# Editing a minibinder against a Muribaculaceae acyltransferase

The starting design is a helical minibinder of 89 residues, modelled against the N-terminal region of an acyltransferase from Muribaculaceae.

Target sequence: MGIRYYVKHPVLAVRKVLYYALGNTIGRIYYPPLLYKSRWFSGLTALGWEWVTRGLVNQKLRGINSKAWWPVTPYQKVGSPDNIIFHVDDINNFQMPGSYFQAFGRIVIGKGTYIAQNVGIITANHNLQNLDLQAEAKPVSIGEKCWIGMNSVILPGVELGPHTIVGAGSVVTKSFVDGHCVIAGNPAKVIRHLS

Starting binder sequence: SDEEKKPATAFVAFFLFVLVKLGTSEKAVKALFKGKDQDKAIKLYKALKKAIDDLDDPDDFDDDDFEAALAEVFGKEEAKELMKLIFGR

Computed backbone of the complex, before any changes:
């Protein structure tokens, strides 16, 4: 967004000044240097400064998603951060509301993948014979440049190849390792091939 | 050292734009800046205010107008760098 946007929206310009000032000072005390190499900190008006500044309150002061080394909205649930592997340019996926990254098992997210709101990535189920027990965790792997649609659920052990598009509201019960397709439904099935 | 000052200059430039947009007086701007930085801050404040005031519609103030105001104070080469530091790229 250029200066003309801030001419029309002066309150947003004031916010950008505050977010940059706080995110680039106090934020650097509480978030690691690698974070600031993300594309989301390219320039004073970049969105990353807001995400860090809000993270100071929500993650560091209030303790919500506090173990994540990157900024995470208080409106998501992020499990063990050691089990969540992603590219720092994709921290935008942790700012959307409603998503649940159940990291009892490993979750790998390929670079350039977009994850919409209210997405569940599930790596463990309850034991089907005894609900007080948890079944063995199975990793989830999402390839590069995927698009995981709003309100979808990815179940334990699923592997999605590159450029897999998951239609909104889908339940992905099996792997689609070749990628380059649109899958949709419950259970999700290929509805279109991509080139 | 001059490379280390450019992000701070970019911050001050955008901050002065915000102060102009909020209707901040030159007197108030002078109170916020002291020493050798005051002269450049006031020069940029005046350039920004004039550029906005000269438009029939202030909402038409765009990136070219902003960069031109920066160039008046800092020269064309530095103005390009400041634009990149403010807006990314």
């Amino acid at each position: 967004m250029g200066i003309r946007y801030y001419v029309k929206h002066p309150v947003l310009a004031v916010r950008k000044v505050l977010y940059y000032a706080l995110g680039n000072t106090i934020g650097r005390i509480y978030y690691p240097p690698l974070l600031y190499k993300s594309r989301w900190f390219s320039g004073l008006t970049a969105l990353g400064w807001e995400w860090v500044t809000r993270g100071l309150v929500n993650q560091k002061l209030r303790g919500i998603n506090s173990k994540a080394w990157w900024p995470v909205t208080p409106y998501q649930k992020v499990g063990s951060p050691d089990n969540i592997i992603f590219h720092v340019d994709d921290i935008n996926n942790f700012q959307m509301p409603g998503s649940y990254f159940q990291a009892f098992g490993r979750i790998v997210i390929g670079k350039g993948t977009y994850i919409a709101q209210n997405v569940g990535i599930i790596t463990a189920n309850h034991n089907l014979q005894n609900l007080d027990l948890q079944a063995e965790a199975k990793p989830v792997s999402i390839g590069e440049k995927c698009w995981i649609g709003m309100n979808s659920v990815i179940l334990p052990g699923v592997e999605l190849g590159p450029h897999t598009i998951v239609g909104a509201g889908s339940v992905v019960t099996k792997s689609f390792v070749d990628g380059h397709c649109v899958i949709a439904g419950n259970p999700a099935k290929v509805i279109r091939h991509l080139s | 050292s001059d490379e280390e000052k450019k992000p701070a200059t970019a911050f001050v430039a955008f901050f002065l734009f915000v102060l102009v947009k909020l209707g901040t007086s030159e007197k108030a701007v002078k109170a916020l800046f002291k020493g050798k930085d005051q002269d450049k801050a006031i020069k940029l404040y005046k350039a920004l205010k004039k550029a906005i005031d000269d438009l029939d519609d202030p909402d038409d103030f765009d990136d070219d107008d902003f960069e031109a105001a920066l160039a008046e104070v800092f020269g064309k080469e530095e103005a390009k760098e400041l634009m990149k530091l403010i807006f990314g790229r």

The binder's first helix lays F11, F14, F17, V18, K21 and L22 along a mostly hydrophobic, helical stretch of the target, from I3 to A21. Binder F61, F66 and F87 gather around target I3, whose backbone makes a hydrogen bond with binder D63. Near the binder's C-terminus, L85 and I86 pair backbone to backbone with the target loop carrying L44 and T45.

All structures and effects here come from computation, and none has been confirmed by experiment. Each variant is built on and compared with the baseline, the best design up to that point. Edits always refer to the binder.

## 1. I86T

I86T is predicted to leave binding about the same. Threonine keeps the backbone hydrogen bonds to target L44 and T45 and now rests against L44, while binder F11 loses touch with that leucine. Because these bonds use the main chain, a smaller, more polar side chain can presumably serve as well. The baseline keeps I86.

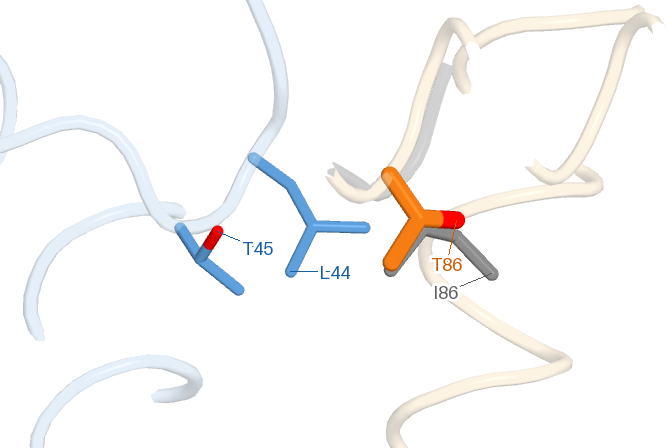
Binder edit I86T beside target L44 and T45, with the old side chain gray, the new one orange and the target's residues blue. Each close-up shows one of several predicted models, with close polar atoms joined by dashes; the text follows the consensus of the predictions, so the two can differ.

## 2. F11Y+F66I

F11Y+F66I is predicted to diminish binding sharply. In the baseline, F11 covers target V17, Y20, A21 and L44, and F66 leans on target I3. The variant cannot be placed reliably, so there are no new contacts to read. Either the added hydroxyl or the lost ring could be responsible, and both edits are dropped.

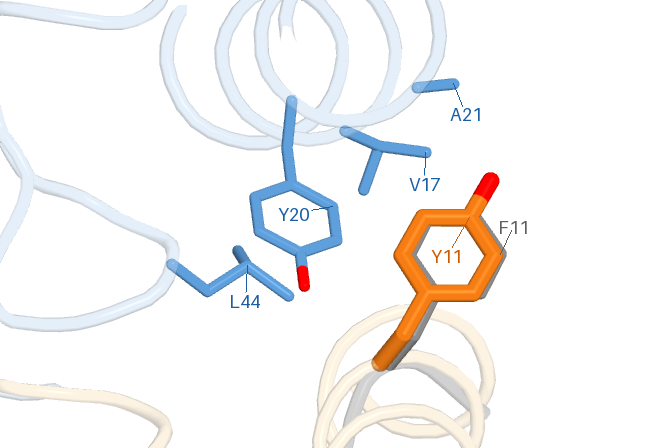
F11Y with target V17, Y20, A21 and L44.

## 3. F66H

F66H is computed to be strongly unfavorable, leaving no convincing bound arrangement. Histidine keeps a ring, but a smaller and more polar one, which probably makes a poor neighbor for the hydrocarbon side chain of target I3. This single edit shows that position 66 is sensitive despite its modest contact.

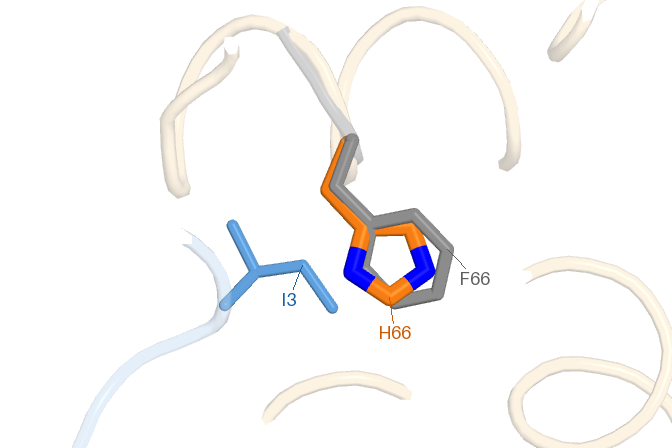
F66H next to target I3.

## 4. F17Y+D62Y

With F17Y+D62Y, the binder is predicted to bind far more weakly, and its placement becomes uncertain. Baseline F17 sits against target I3, Y6 and V7, while D62 only grazes target I3 and R4. Burying a hydroxyl could be costly, as could removing an acid near an arginine, but the pair does not separate these explanations.

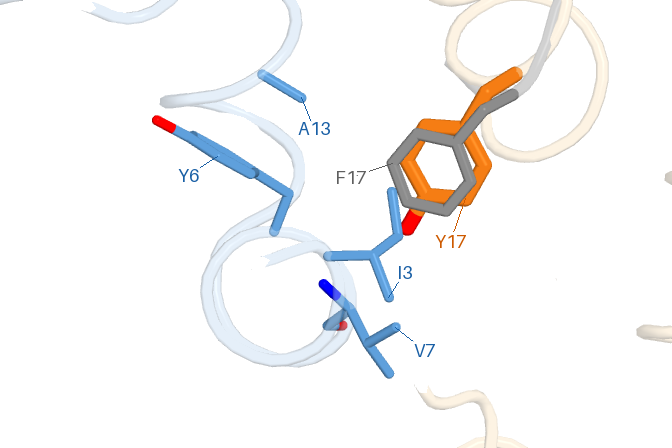
F17Y among target I3, Y6, V7 and A13.

## 5. F11W

F11W is computed to be essentially neutral. Tryptophan covers target V17, Y20, A21 and L44 just as phenylalanine does, and adds a hydrogen bond to the V17 backbone. There seems to be room for a larger aromatic here, but the extra bond brings no evident benefit, so F11 stays.

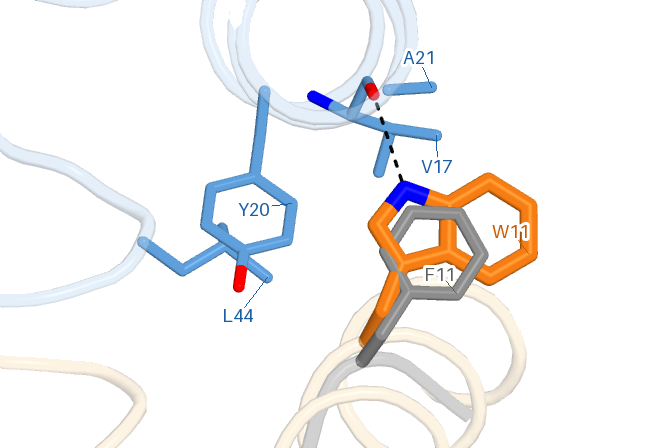
F11W against target V17, Y20, A21 and L44.

## 6. F11L+F14V

F11L+F14V is predicted to diminish binding severely. Baseline F14 reaches from target I3, Y6, A13 and V17 across to L44 and T45, and F11 also spans helix and loop. Shrinking both side chains likely leaves that junction underfilled, although no trustworthy complex emerges to show it.

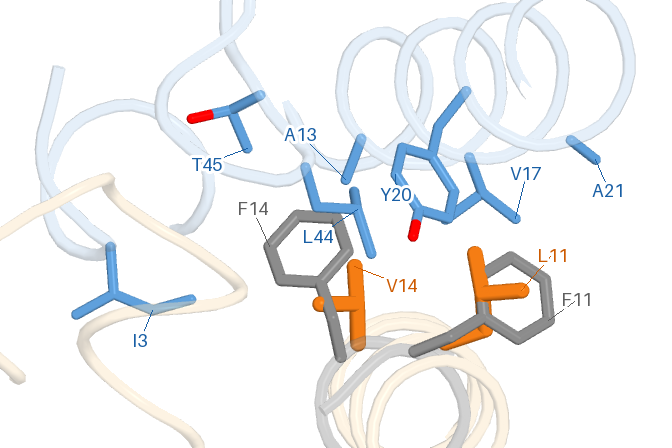
F14V and F11L with target I3, A13, V17, Y20, A21, L44 and T45.

## 7. F17Y+F61K

The pair F17Y+F61K is computed to be highly unfavorable and yields no dependable binding mode. Both original rings touch target I3 and V7, so the edits bring a hydroxyl and a charge to the same greasy patch. F17Y has now appeared in two large losses, which casts suspicion on it without isolating it.

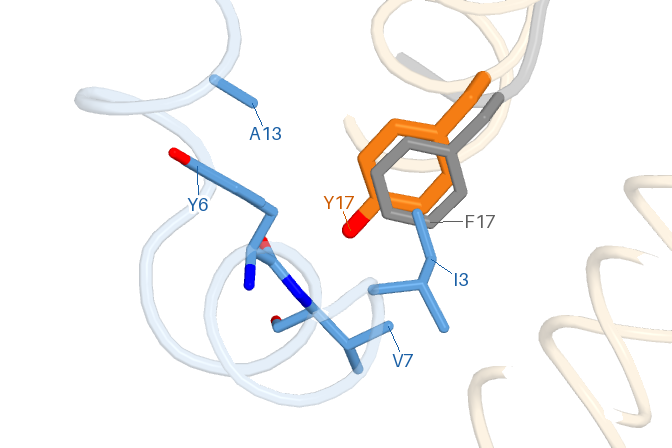
F17Y with target I3, Y6, V7 and A13.

## 8. L85Y+F87M

L85Y+F87M is predicted to bind more weakly. Y85 preserves the backbone bond to target L44, but M87 touches only target G2 and I3, giving up Y6 and T45. Binder F14 also slips off target A13 and L44, and binder I86 loses its backbone pairing with T45 while settling against L44. This suggests a looser grip on the loop, to which either edit could contribute.

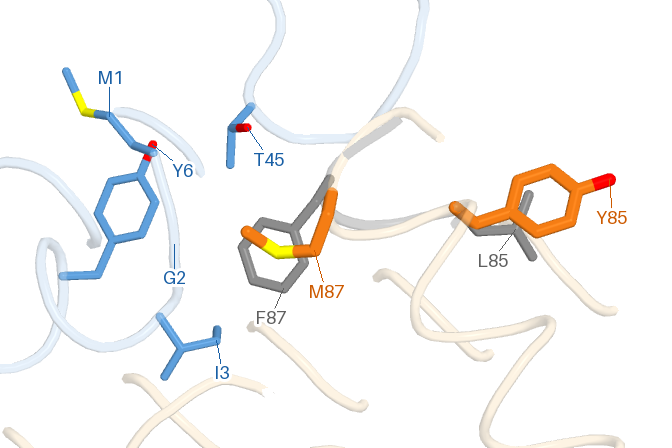
F87M and L85Y with target M1, G2, I3, Y6 and T45.

## 9. F11Y+F14L

A large drop in binding is predicted for F11Y+F14L, which finds no well-defined position on the target. Leucine is hydrophobic but may be too small to replace F14 between the target's helix and loop. F11Y could also contribute, though the tolerance of tryptophan argues against bulk being its problem.

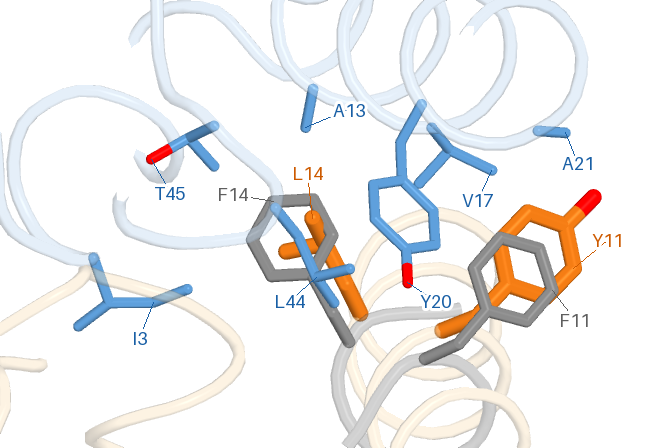
F14L and F11Y with target I3, A13, V17, Y20, A21, L44 and T45.

## 10. F14K

F14K on its own is predicted to diminish binding drastically, and no credible complex forms. The edit replaces the ring at the center of the interface with a flexible, charged chain. Target I3, A13, V17 and L44 offer no compensation for burying a charge, and target K16 nearby may repel it. All the losses involving position 14 fit a need for a large nonpolar ring.

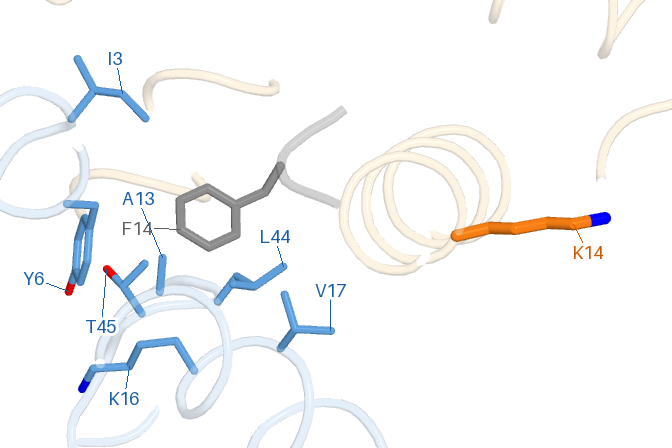
F14K laid onto the baseline's pose, with target I3, Y6, A13, K16, V17, L44 and T45.

## 11. F61Y+L85F

F61Y+L85F is computed to be unfavorable. Y61 still lies on target I3 and V7, and F85 keeps the backbone bond to target L44, so the contacts do not explain the loss. Both variants with an aromatic at position 85 fall behind, but each carries a second edit.

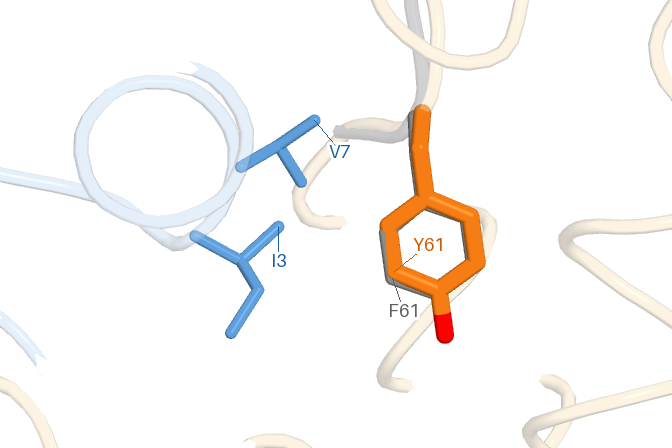
F61Y against target I3 and V7.

## 12. F17L+F87R

For F17L+F87R, predicted binding hardly changes. L17 holds target I3 and V7 but misses Y6, and R87 abandons the contacts of F87 to brush target S42 and G43. Binder F11 and L85 lose their hold on target L44, and binder F14 leaves A13. New packing by binder D63 on I3 and binder I86 on L44 may compensate. Neither ring appears indispensable, but the baseline is retained.

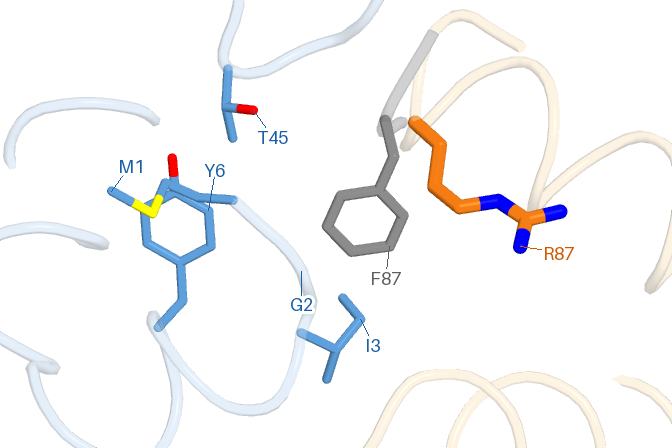
F87R with target M1, G2, I3, Y6 and T45.

## 13. D63I

D63I is predicted to bind much more weakly, with no reliable docking. Aspartate can accept a hydrogen bond from the backbone of target I3, near the start of a helix where amide groups lack partners. The isoleucine side chain cannot, and losing this cap-like interaction is a plausible cause.

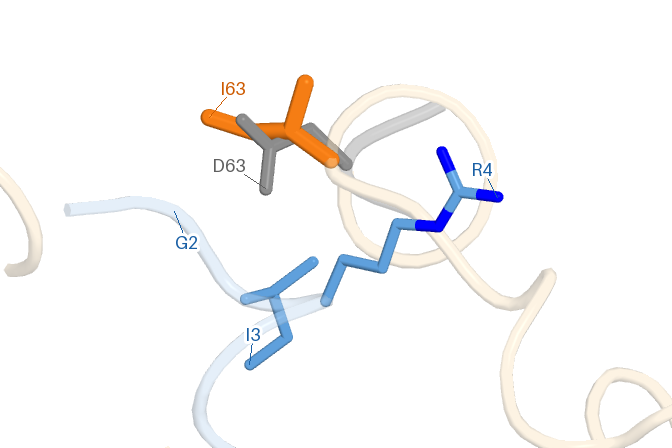
D63I beside target G2, I3 and R4.

## 14. D60K

D60K makes little difference to predicted binding. Aspartate and lysine both merely skim target R4. That even a charge reversal is tolerated suggests this loop side chain is largely exposed to solvent. The edit is not kept.

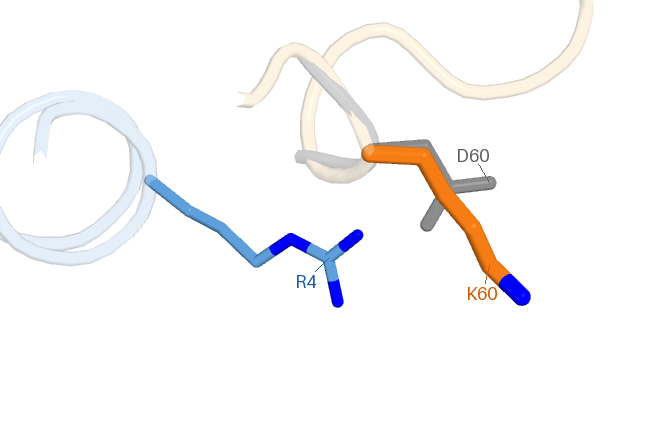
D60K near target R4.

## 15. I52M+F74Y

I52M+F74Y is predicted to boost binding. Neither position, in the binder's third and fourth helices respectively, makes steady contact with the target before or after. The effect may be indirect, perhaps through the packing that supports the binding face, and it cannot be assigned to either edit. Both are carried forward in the new baseline.

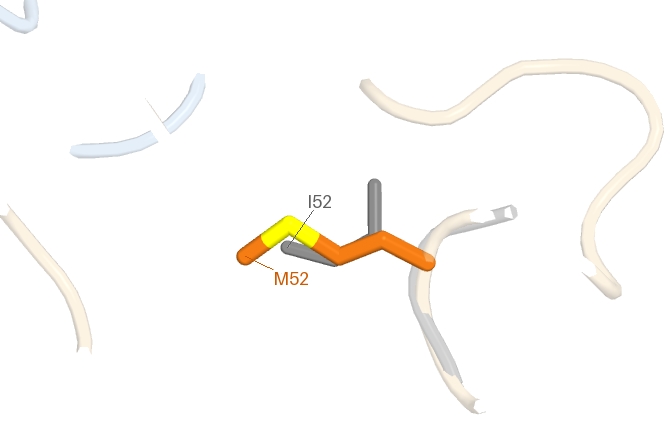
I52M, with no target residue close enough to be drawn.

## 16. D60E

D60E is computed to be about neutral. In the new baseline, the backbone of D60 forms a hydrogen bond with target R4, whereas E60 forms a salt bridge with it. An exposed ion pair competes with water and may be worth little, consistent with the earlier indifference to lysine. D60 remains.

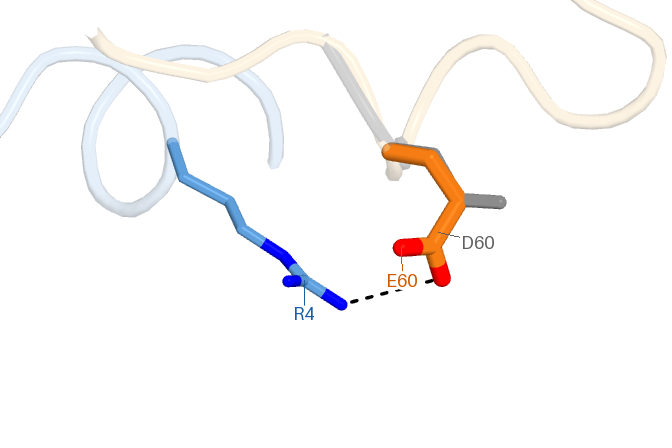
D60E with target R4.

## 17. F17L+F66W

F17L+F66W is predicted to bind far more weakly. L17 again misses target Y6, while W66 stays on target I3. Binder K21 loses the hydrogen bond it makes to the target V7 backbone in this baseline, and binder F87 leaves T45. New contacts from binder K21 to target P10 and binder M52 to V7 do not make up the difference. Since F17L was tolerated earlier, the bulkier W66 is the likelier cause, though the accompanying edit and baseline differ.

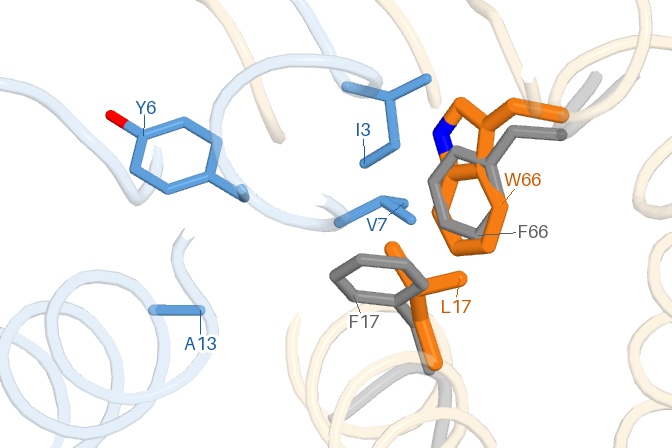
F17L and F66W with target I3, Y6, V7 and A13.

## 18. K21I

K21I is computed to be favorable. Lysine lies against target V7 and bonds to its backbone, while isoleucine gives up that bond and packs against both V7 and P10. Binder L22 gains contact with target V14 and binder D63 with I3, although binder F14 draws away from I3 and A13, and binder F87 from G2. A branched hydrocarbon probably suits this nonpolar patch better than a charge does. The edit is kept.

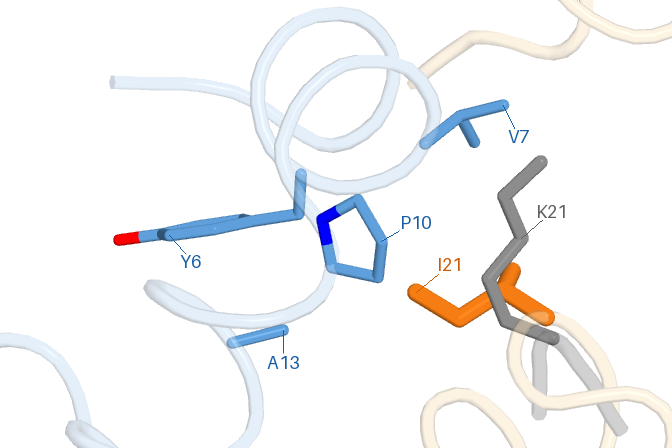
K21I with target Y6, V7, P10 and A13.

## The final design

The best design overall carries K21I+I52M+F74Y and is predicted to bind much more tightly than the starting design. Its modelled interface is confident, preserves the original arrangement and includes a salt bridge from binder D62 to target R4.

Final binder sequence: SDEEKKPATAFVAFFLFVLVILGTSEKAVKALFKGKDQDKAIKLYKALKKAMDDLDDPDDFDDDDFEAALAEVYGKEEAKELMKLIFGR

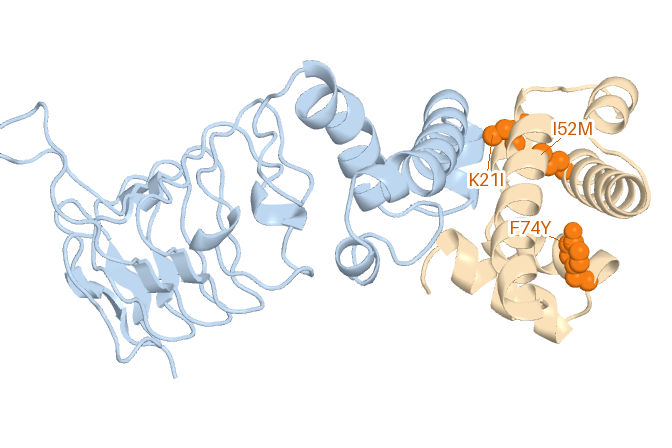
The whole final complex, with the target pale blue, the binder pale orange and the side chains that differ from the start as orange spheres.

## What this target wants from a binder

The predictions favor a hydrophobic face along the target's N-terminal helical stretch, reaching across to L44 and T45. On the binder, that means phenylalanine at 14, phenylalanine or tryptophan at 11, and a nonpolar residue at 17, where leucine is tolerated in one pairing. Isoleucine is preferred to lysine at 21, against target V7 and P10. Around target I3, they favor keeping binder F66 for packing and D63 for its bond to the backbone, with F61 alongside.

Binder positions 85 and 86 hold the target loop through their main chain, and 86 accepts threonine. Position 87 has some latitude, and charge at 60 matters little. M52 and Y74 are favored as a pair despite lying off the interface.

The clearest things to avoid, by these predictions, are lysine at binder position 14, histidine at 66 and isoleucine at 63. Smaller side chains at 14, other replacements at 61 or 66, tyrosine at 11 or 17 and aromatics at 85 also look risky, though that evidence comes only from paired edits.